# Nanobody design review: an *Escherichia coli* adenylyltransferase/cytidyltransferase family protein

Target sequence (possibly a single domain of the protein): MKRFVTGLVVGKFAPLHCGHERLINTALAQCEELFIISYSVPEMPDCEPEKRLTWLQVRFPRATVLVLTPELIARYNFPAIPHNDADADIHRHYVATLCLQ

Starting nanobody, numbered sequentially along the chain: QVQLQESGGGLVQAGGSLRLSCAASGRFLFLYPMGWFRQAPGKEREFVATVSRLGDSTVYADFVKGRFTLSRDNAKNMVYLQMNSLKPEDTAVYYCGAVPSNYLVLSVDEYKYWGQGTQVTVSS

A model of the two together, with the target as the first chain:
């Protein structure tokens, strides 16, 4: 039984590993609609945005996935992506801001 | 979760133009492909056009290609269908639809959210 209408999972997923998969599969079981947002600043070697998008879409076809890149930020005037080392509160605020887009 | 409201329908002579608007509200609207569908009396709802979630790609049904232009303004959460060179066979109720998806969605059965529709009537 789905407990939520909408869920959001955020992470680098660089690379996607079994802990991520367990989290996302749990979210899929609990949510009618699941969104996955991936971002990383800096970008990680061998985990380019195109690869991360493919991994997430192939592994989680029932989720709606967006990988944020500097090109997307500039094109659509999204808020700047916080550095990976930024405080957790900064990441939470960033995600809340994205929810208002 | 997502609410849609169409506007801009009306009566127009053949060869004329109309611009339909769809106002969207809700969260994560930038993750929803959106489309226009139409339904003539006694017919099933049929695909007209769809636009990608970020507005960079569009697909049109063959019967309207070259006459209709679909665009999207994510800053205002609006989708527009510019309809030119209208024909009597374009007469229908036009519906805006949305669904969260990684891909453009052409099938009416896959769309999750709908507006109430706006009537377009093209007189000969």
């Amino acid at each position: 039984m789905k407990r939520f209408v909408t869920g959001l999972v955020v992470g680098k997923f660089a690379p996607l590993h079994c802990g991520h998969e367990r989290l996302i599969n749990t979210a899929l079981a609990q949510c009618e609609e699941l969104f996955i947002i991936s971002y990383s600043v800096p970008e990680m070697p061998d985990c380019e945005p195109e690869k991360r998008l493919t991994w997430l879409q192939v592994r989680f076809p029932r989720a709606t996935v967006l990988v944020l890149t500097p090109e997307l930020i500039a094109r659509y005037n999204f808020p700047a992506i916080p550095h990976n080392d930024a405080d957790a509160d900064i990441h939470r605020h960033y995600v809340a801001t994205l929810c208002l887009q | 979760q997502v609410q849609l409201q169409e506007s801009g329908g009306g009566l127009v002579q053949a060869g004329g133009s109309l611009r339909l608007s769809c106002a969207a509200s809700g969260r994560f609207l930038f993750l929803y492909p959106m489309g226009w569908f139409r339904q003539a009396p006694g017919k099933e709802r049929e695909f007209v056009a769809t636009v990608s979630r970020l507005g960079d790609s569009t697909v049109y049904a063959d019967f309207v290609k070259g006459r209709f232009t679909l665009s999207r303004d994510n800053a205002k959460n609006m989708v527009y269908l510019q309809m030119n060179s209208l024909k009597p066979e374009d007469t229908a109720v036009y519906y805006c639809g949305a669904v969260p998806s990684n891909y453009l969605v052409l099938s009416v059965d896959e769309y999750k959210y709908w507006g109430q529709g706006t009537q377009v009537t093209v007189s000969s």

Nothing here has been measured: every structure and every effect on binding is a model's prediction.

## 1. F28L

As a result of F28L, predicted affinity increases. In the starting design, F28 of the binder's CDR1 packs against target L8, F35 and C99. Leucine gives up L8, keeps F35 and C99, and adds a backbone-to-backbone hydrogen bond with C99. The smaller, still hydrophobic side chain may let the loop settle more comfortably against the target. F28L is carried forward, making this candidate the incumbent.

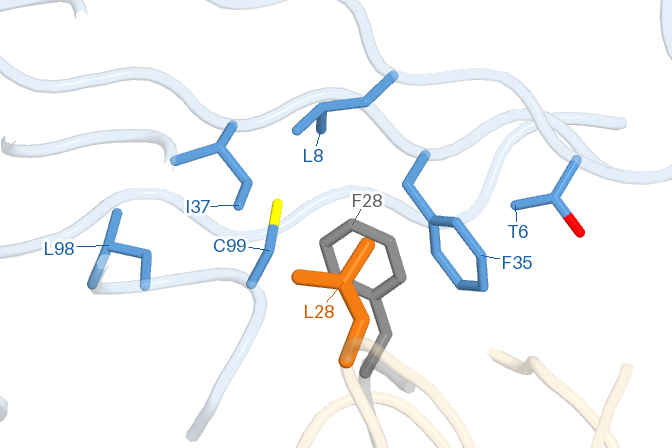
F28L, with the old side chain in gray, the new one in orange and target residues, including L8, F35 and C99, in blue. Throughout, dashed lines are the polar contacts of just the one model drawn; some don't hold up in repeat predictions, and the text doesn't count them.

## 2. L28R

With L28R introduced, the modelled affinity of the binder for the target falls. Arginine keeps the backbone bond and packing with target C99, but trades F35 for L98. Binder R27 gains packing and a hydrogen bond with target T6, plus a salt bridge with E33, while binder F30 loses target Q101 and binder L31 loses target L66. A charged side chain probably suits this hydrophobic patch poorly, and the new polar contacts do not appear to compensate. L28 stays.

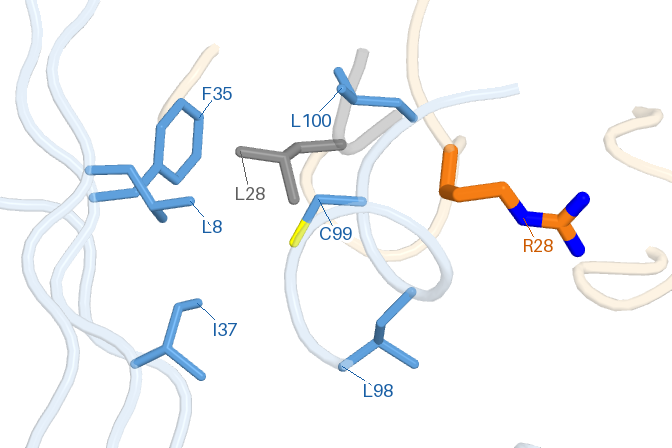
L28R beside target F35, L98 and C99.

## 3. Y32K

Per the model, binding after Y32K moves sharply downward relative to the incumbent. Y32, in CDR1, hydrogen-bonds to target E33 and packs against F35. Lysine might seem a natural partner for a glutamate, but this candidate yields no reliable pose, so its contacts cannot be read. One plausible explanation is that a flexible, charged chain cannot replace a ring that both covers F35 and positions a hydroxyl. The edit is dropped.

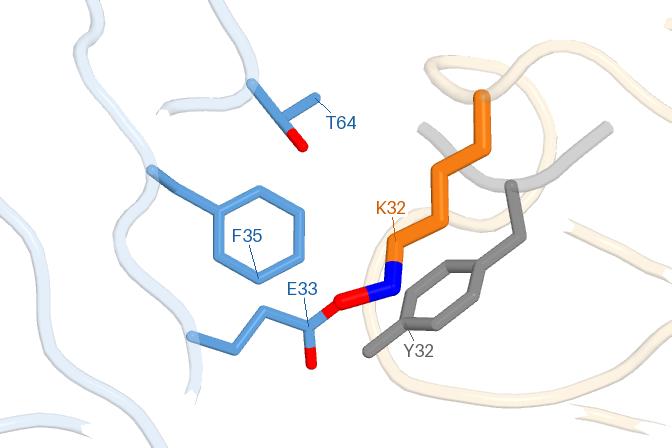
Y32K with target E33, F35 and T64.

## 4. L29V

L29V is a probable improvement in predicted binding. L29, in CDR1, only grazes target Q101, whereas V29 forms a backbone-to-backbone hydrogen bond with it. Since the new contact runs through the main chain, valine's contribution is likely indirect: its β-branched side chain favors an extended backbone, which may present the loop better. The incumbent now carries F28L and L29V.

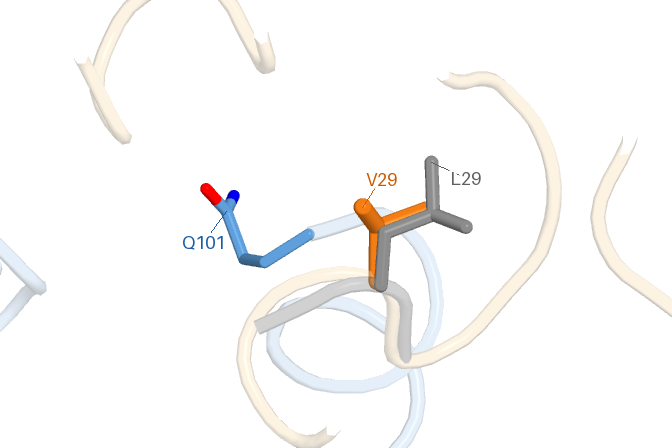
L29V next to target Q101.

## 5. F30L

The F30L mutant looks like a large step backward in modelled affinity. In the incumbent, the ring of CDR1 residue F30 lies against target L66, Y76, F78 and Q101. Leucine reaches only F78. Binder L54 gains a backbone hydrogen bond to Y76, but binder Q1 loses its packing on target V5, and binder Y32 and Y113 lose, respectively, a hydrogen bond and packing with target E33. This partly aromatic site seems to need the breadth of a ring as well as hydrophobicity. F30 is retained.

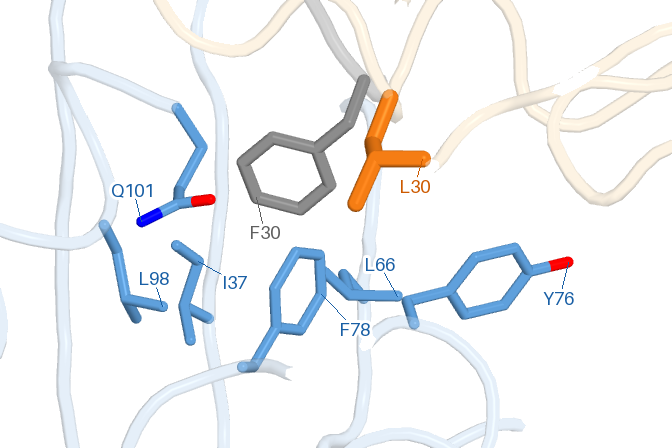
F30L among target L66, Y76, F78 and Q101.

## 6. L28I

As a result of L28I, computed affinity decreases steeply. Like leucine, isoleucine packs against target F35 and C99 and makes the backbone bond with C99. The only loss is the packing of neighboring binder R27 on C99, which hardly explains so large a drop. Moving the branch to the β carbon may crowd the backbone or spoil the fit. The incumbent is unchanged.

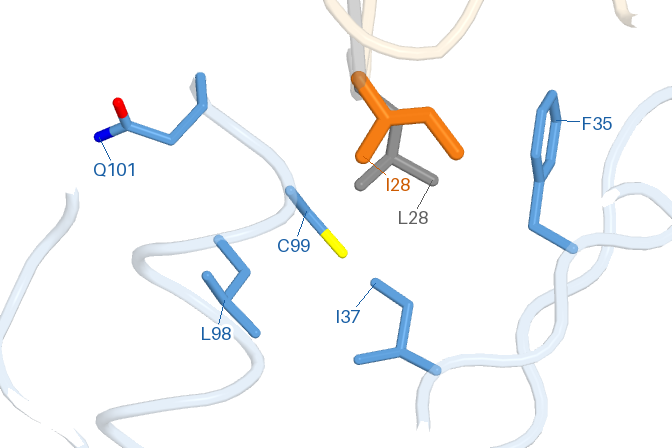
L28I with target F35, I37 and C99.

## 7. L28V

With L28V introduced, predicted affinity falls far below the incumbent's. Valine also preserves leucine's contacts with target F35 and C99, and binder R27 again loses C99. The shared result with isoleucine suggests that β-branching is the trouble, although the contacts do not establish it. The backbone bond to C99 is evidently insufficient, since arginine, isoleucine and valine all keep it. L28 remains.

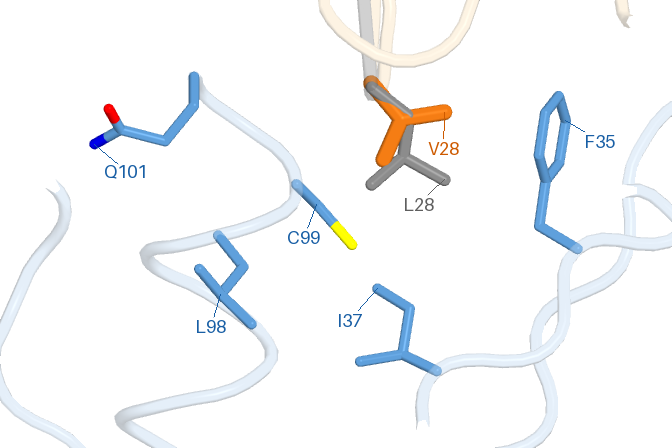
L28V with target F35, I37 and C99.

## 8. F30N

Per the model, F30N moves binding well below that of the incumbent. Asparagine keeps target Y76 but loses L66, F78 and Q101. Binder L31 picks up Y76 and binder L54 picks up R75, while binder Q1 and P100 lose their packing on target V5 and F35, respectively. A small polar amide probably leaves the hydrophobic site underfilled. Together with F30L, this points to a need for a large aromatic side chain, and F30 stays.

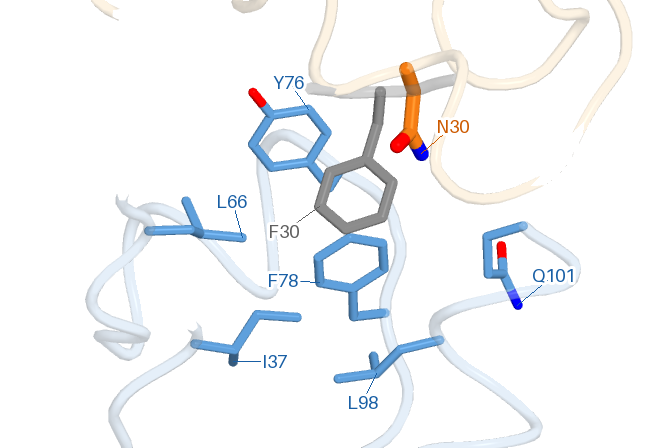
F30N among target L66, Y76, F78 and Q101.

## 9. S101P

For S101P, the prediction is a probable impairment, and a severe one. Binder S101, in CDR3, makes only glancing contact with target T64, and the proline candidate has no dependable pose. Proline removes a backbone NH and restricts the chain directly between binder P100 and N102, both of which contact the target. A distorted loop is therefore a reasonable guess, though an unconfirmed one. The edit is not kept.

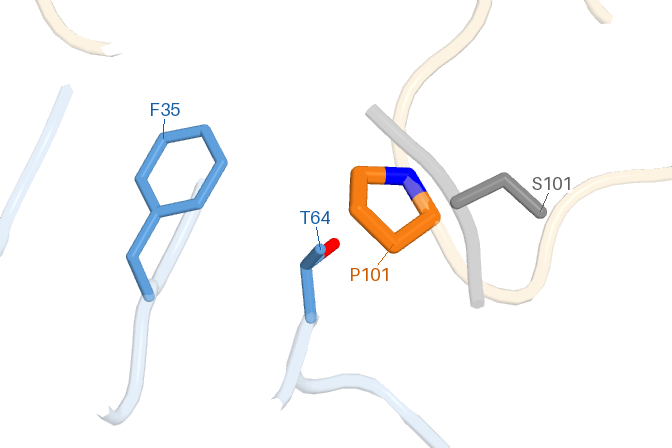
S101P laid onto the incumbent's pose, with target F35 and T64.

## 10. L31I

The L31I mutant looks like a major setback for predicted binding. L31, in CDR1, packs against the target's strand residues F35 and L66. Isoleucine keeps both and adds T64, but adjacent binder Y32 loses its hydrogen bond to target E33. The β-branch may nudge the loop enough to misalign that tyrosine. The extra packing does not rescue the candidate, and L31 is retained.

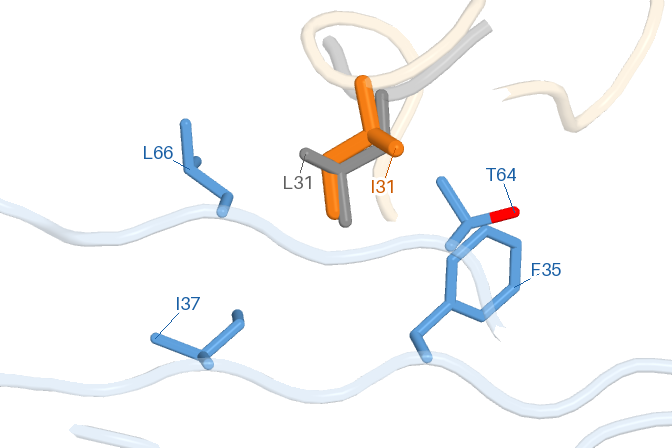
L31I against target F35, T64 and L66.

## 11. Y113K

After Y113K, predicted affinity holds roughly level. Y113, in CDR3, packs against target E33 and hydrogen-bonds to it; lysine only brushes E33 and forms no salt bridge. Meanwhile, binder F30 gains a backbone-to-backbone hydrogen bond with target Q101. Either that gain offsets the loss or the tyrosine contributes little. With no clear advantage in the edit, the incumbent keeps Y113.

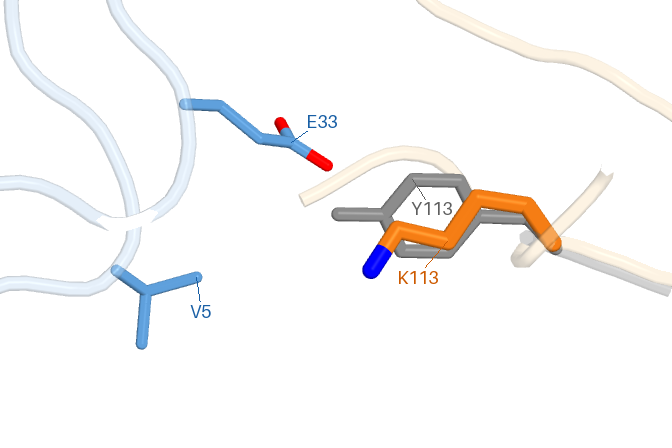
Y113K near target V5 and E33.

## 12. P100T

With P100T introduced, modelled affinity drops. Proline and threonine at this CDR3 position both pack against target E33 and F35, so the contacts do not explain the difference. Proline's ring may hold the loop in a useful shape, or offer F35 a better nonpolar surface than threonine does. P100 stays.

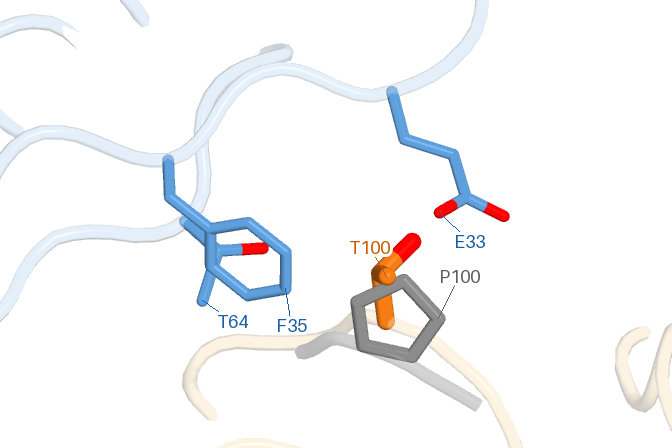
P100T with target E33, F35 and T64.

## 13. P33V

Per the model, binding after P33V moves upward relative to the incumbent. Neither proline nor valine at binder position 33, in CDR1, makes lasting contact with the target. The visible change is in CDR3, where binder P100 gains packing on target T64. Replacing proline restores a backbone NH and relaxes the chain, which may let the loops sit better together. P33V joins F28L and L29V in the incumbent.

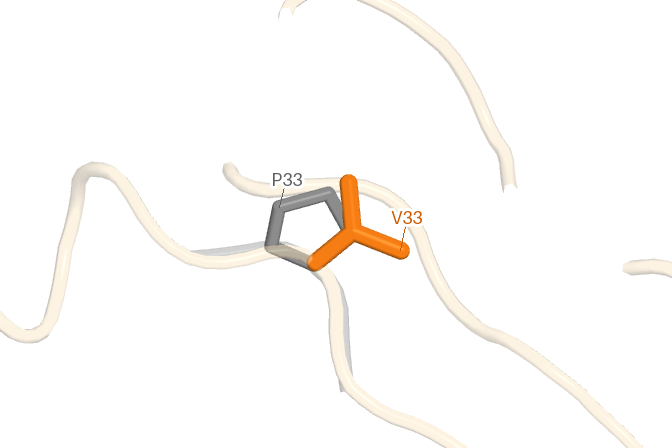
P33V, with no target residue near enough to be drawn.

## 14. N102S

N102S is a probable impairment of predicted binding. N102, in CDR3, hydrogen-bonds to the backbone of target A63 and V65. Serine loses those bonds and sits only loosely near Q57, T64 and V65. Binder N74 gains packing on target Y76, while binder Q1 loses its backbone hydrogen bond to target T6. Asparagine's amide can both donate and accept at an exposed strand edge, and serine is probably too short to stand in. N102 is kept.

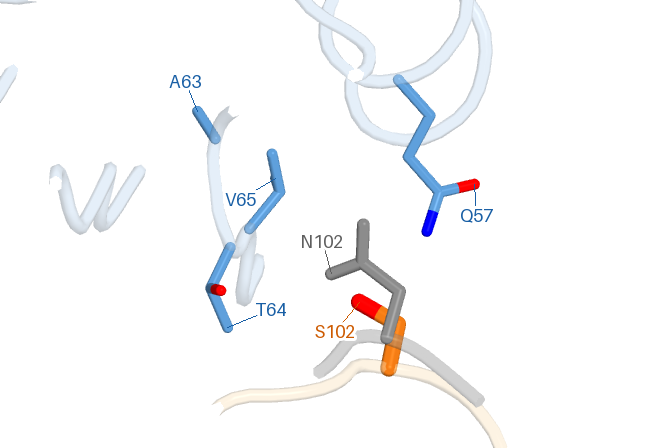
N102S beside target Q57, A63, T64 and V65.

## 15. G26K

Honestly, the G26K mutant looks like a long step backward in the predictions. G26, in CDR1, lies just within reach of target C99. Lysine extends toward target L100 and Q101 as well, but makes no firm contact, and binder Q1 loses its backbone bond to target T6. Glycine may permit a backbone turn that lysine strains, though the contacts alone say little about the size of the drop. The edit is discarded.

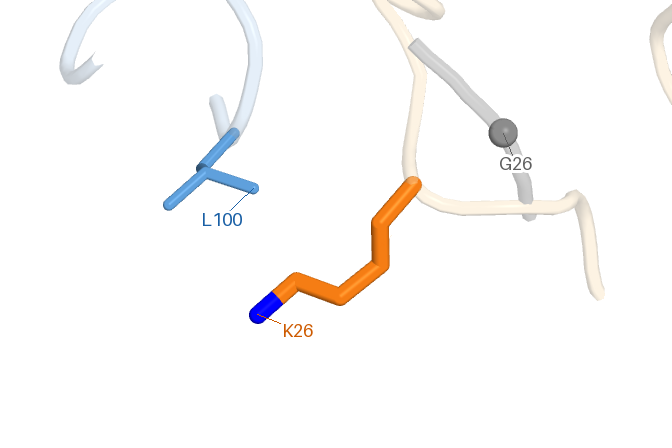
G26K near target L100.

## 16. Y32L

As a result of Y32L, predicted affinity decreases. Leucine loses tyrosine's hydrogen bond to target E33 and its packing on F35, with no stable contact in their place. Binder Y113 also loses its hold on E33, and binder Q1 exchanges its backbone bond to target T6 for a different hydrogen bond to that residue. The penalty is milder than with lysine, but neither charge nor aliphatic bulk appears to replace the ring and hydroxyl together. Y32 stays.

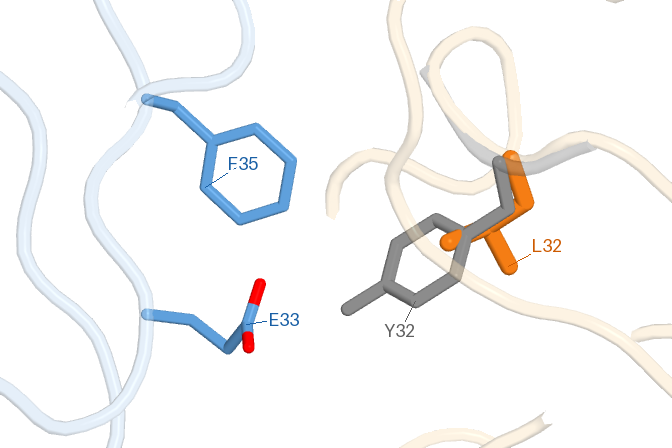
Y32L with target E33 and F35.

## The resulting design

The best design is the incumbent from candidate 13, carrying F28L, L29V and P33V. Its predicted binding is far better than that of the starting nanobody, and its interface is modelled with confidence.

Final sequence: QVQLQESGGGLVQAGGSLRLSCAASGRLVFLYVMGWFRQAPGKEREFVATVSRLGDSTVYADFVKGRFTLSRDNAKNMVYLQMNSLKPEDTAVYYCGAVPSNYLVLSVDEYKYWGQGTQVTVSS

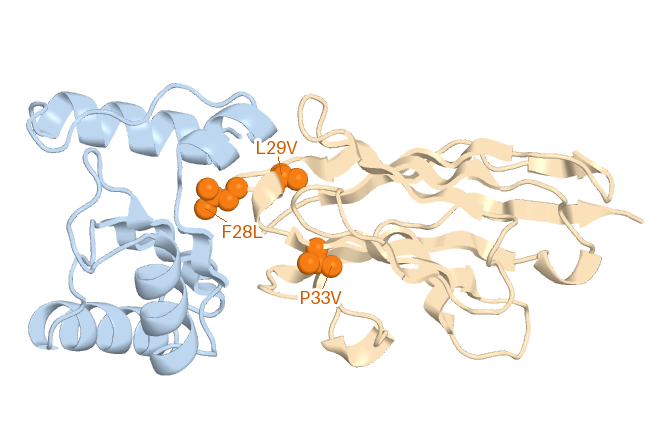
The whole final complex, with the target in pale blue, the binder in pale orange and the side chains that differ from the start as orange spheres.

## What this target wants from a binder

The predictions favor a CDR1 closely fitted to the target's hydrophobic surface. That means leucine at binder 28 against target F35 and C99, phenylalanine at 30 across target L66, Y76, F78 and Q101, and leucine at 31 on target F35 and L66. Tyrosine is preferred at binder 32, where it serves both target E33 and F35. Valine is favored at binder 29 and 33, probably for its effect on loop shape.

In CDR3, the predictions favor proline at 100 against target E33, F35 and T64, and asparagine at 102 for the backbone of target A63 and V65. Binder 113 is more forgiving, accepting lysine about as well as tyrosine. CDR2 adds contacts whose importance is untested: binder R53 bonds to the backbone of target V65, L54 packs against target L72 and Y76, and D56 forms a salt bridge with target R75.

The predictions argue against β-branched side chains at binder 28 and 31, smaller nonaromatic replacements at 30 and 32, proline at 101, and positive charge at 26, 28 or 32. Even swaps as conservative as leucine to isoleucine can carry a large predicted cost here, so side-chain shape deserves as much attention as the contacts an edit preserves.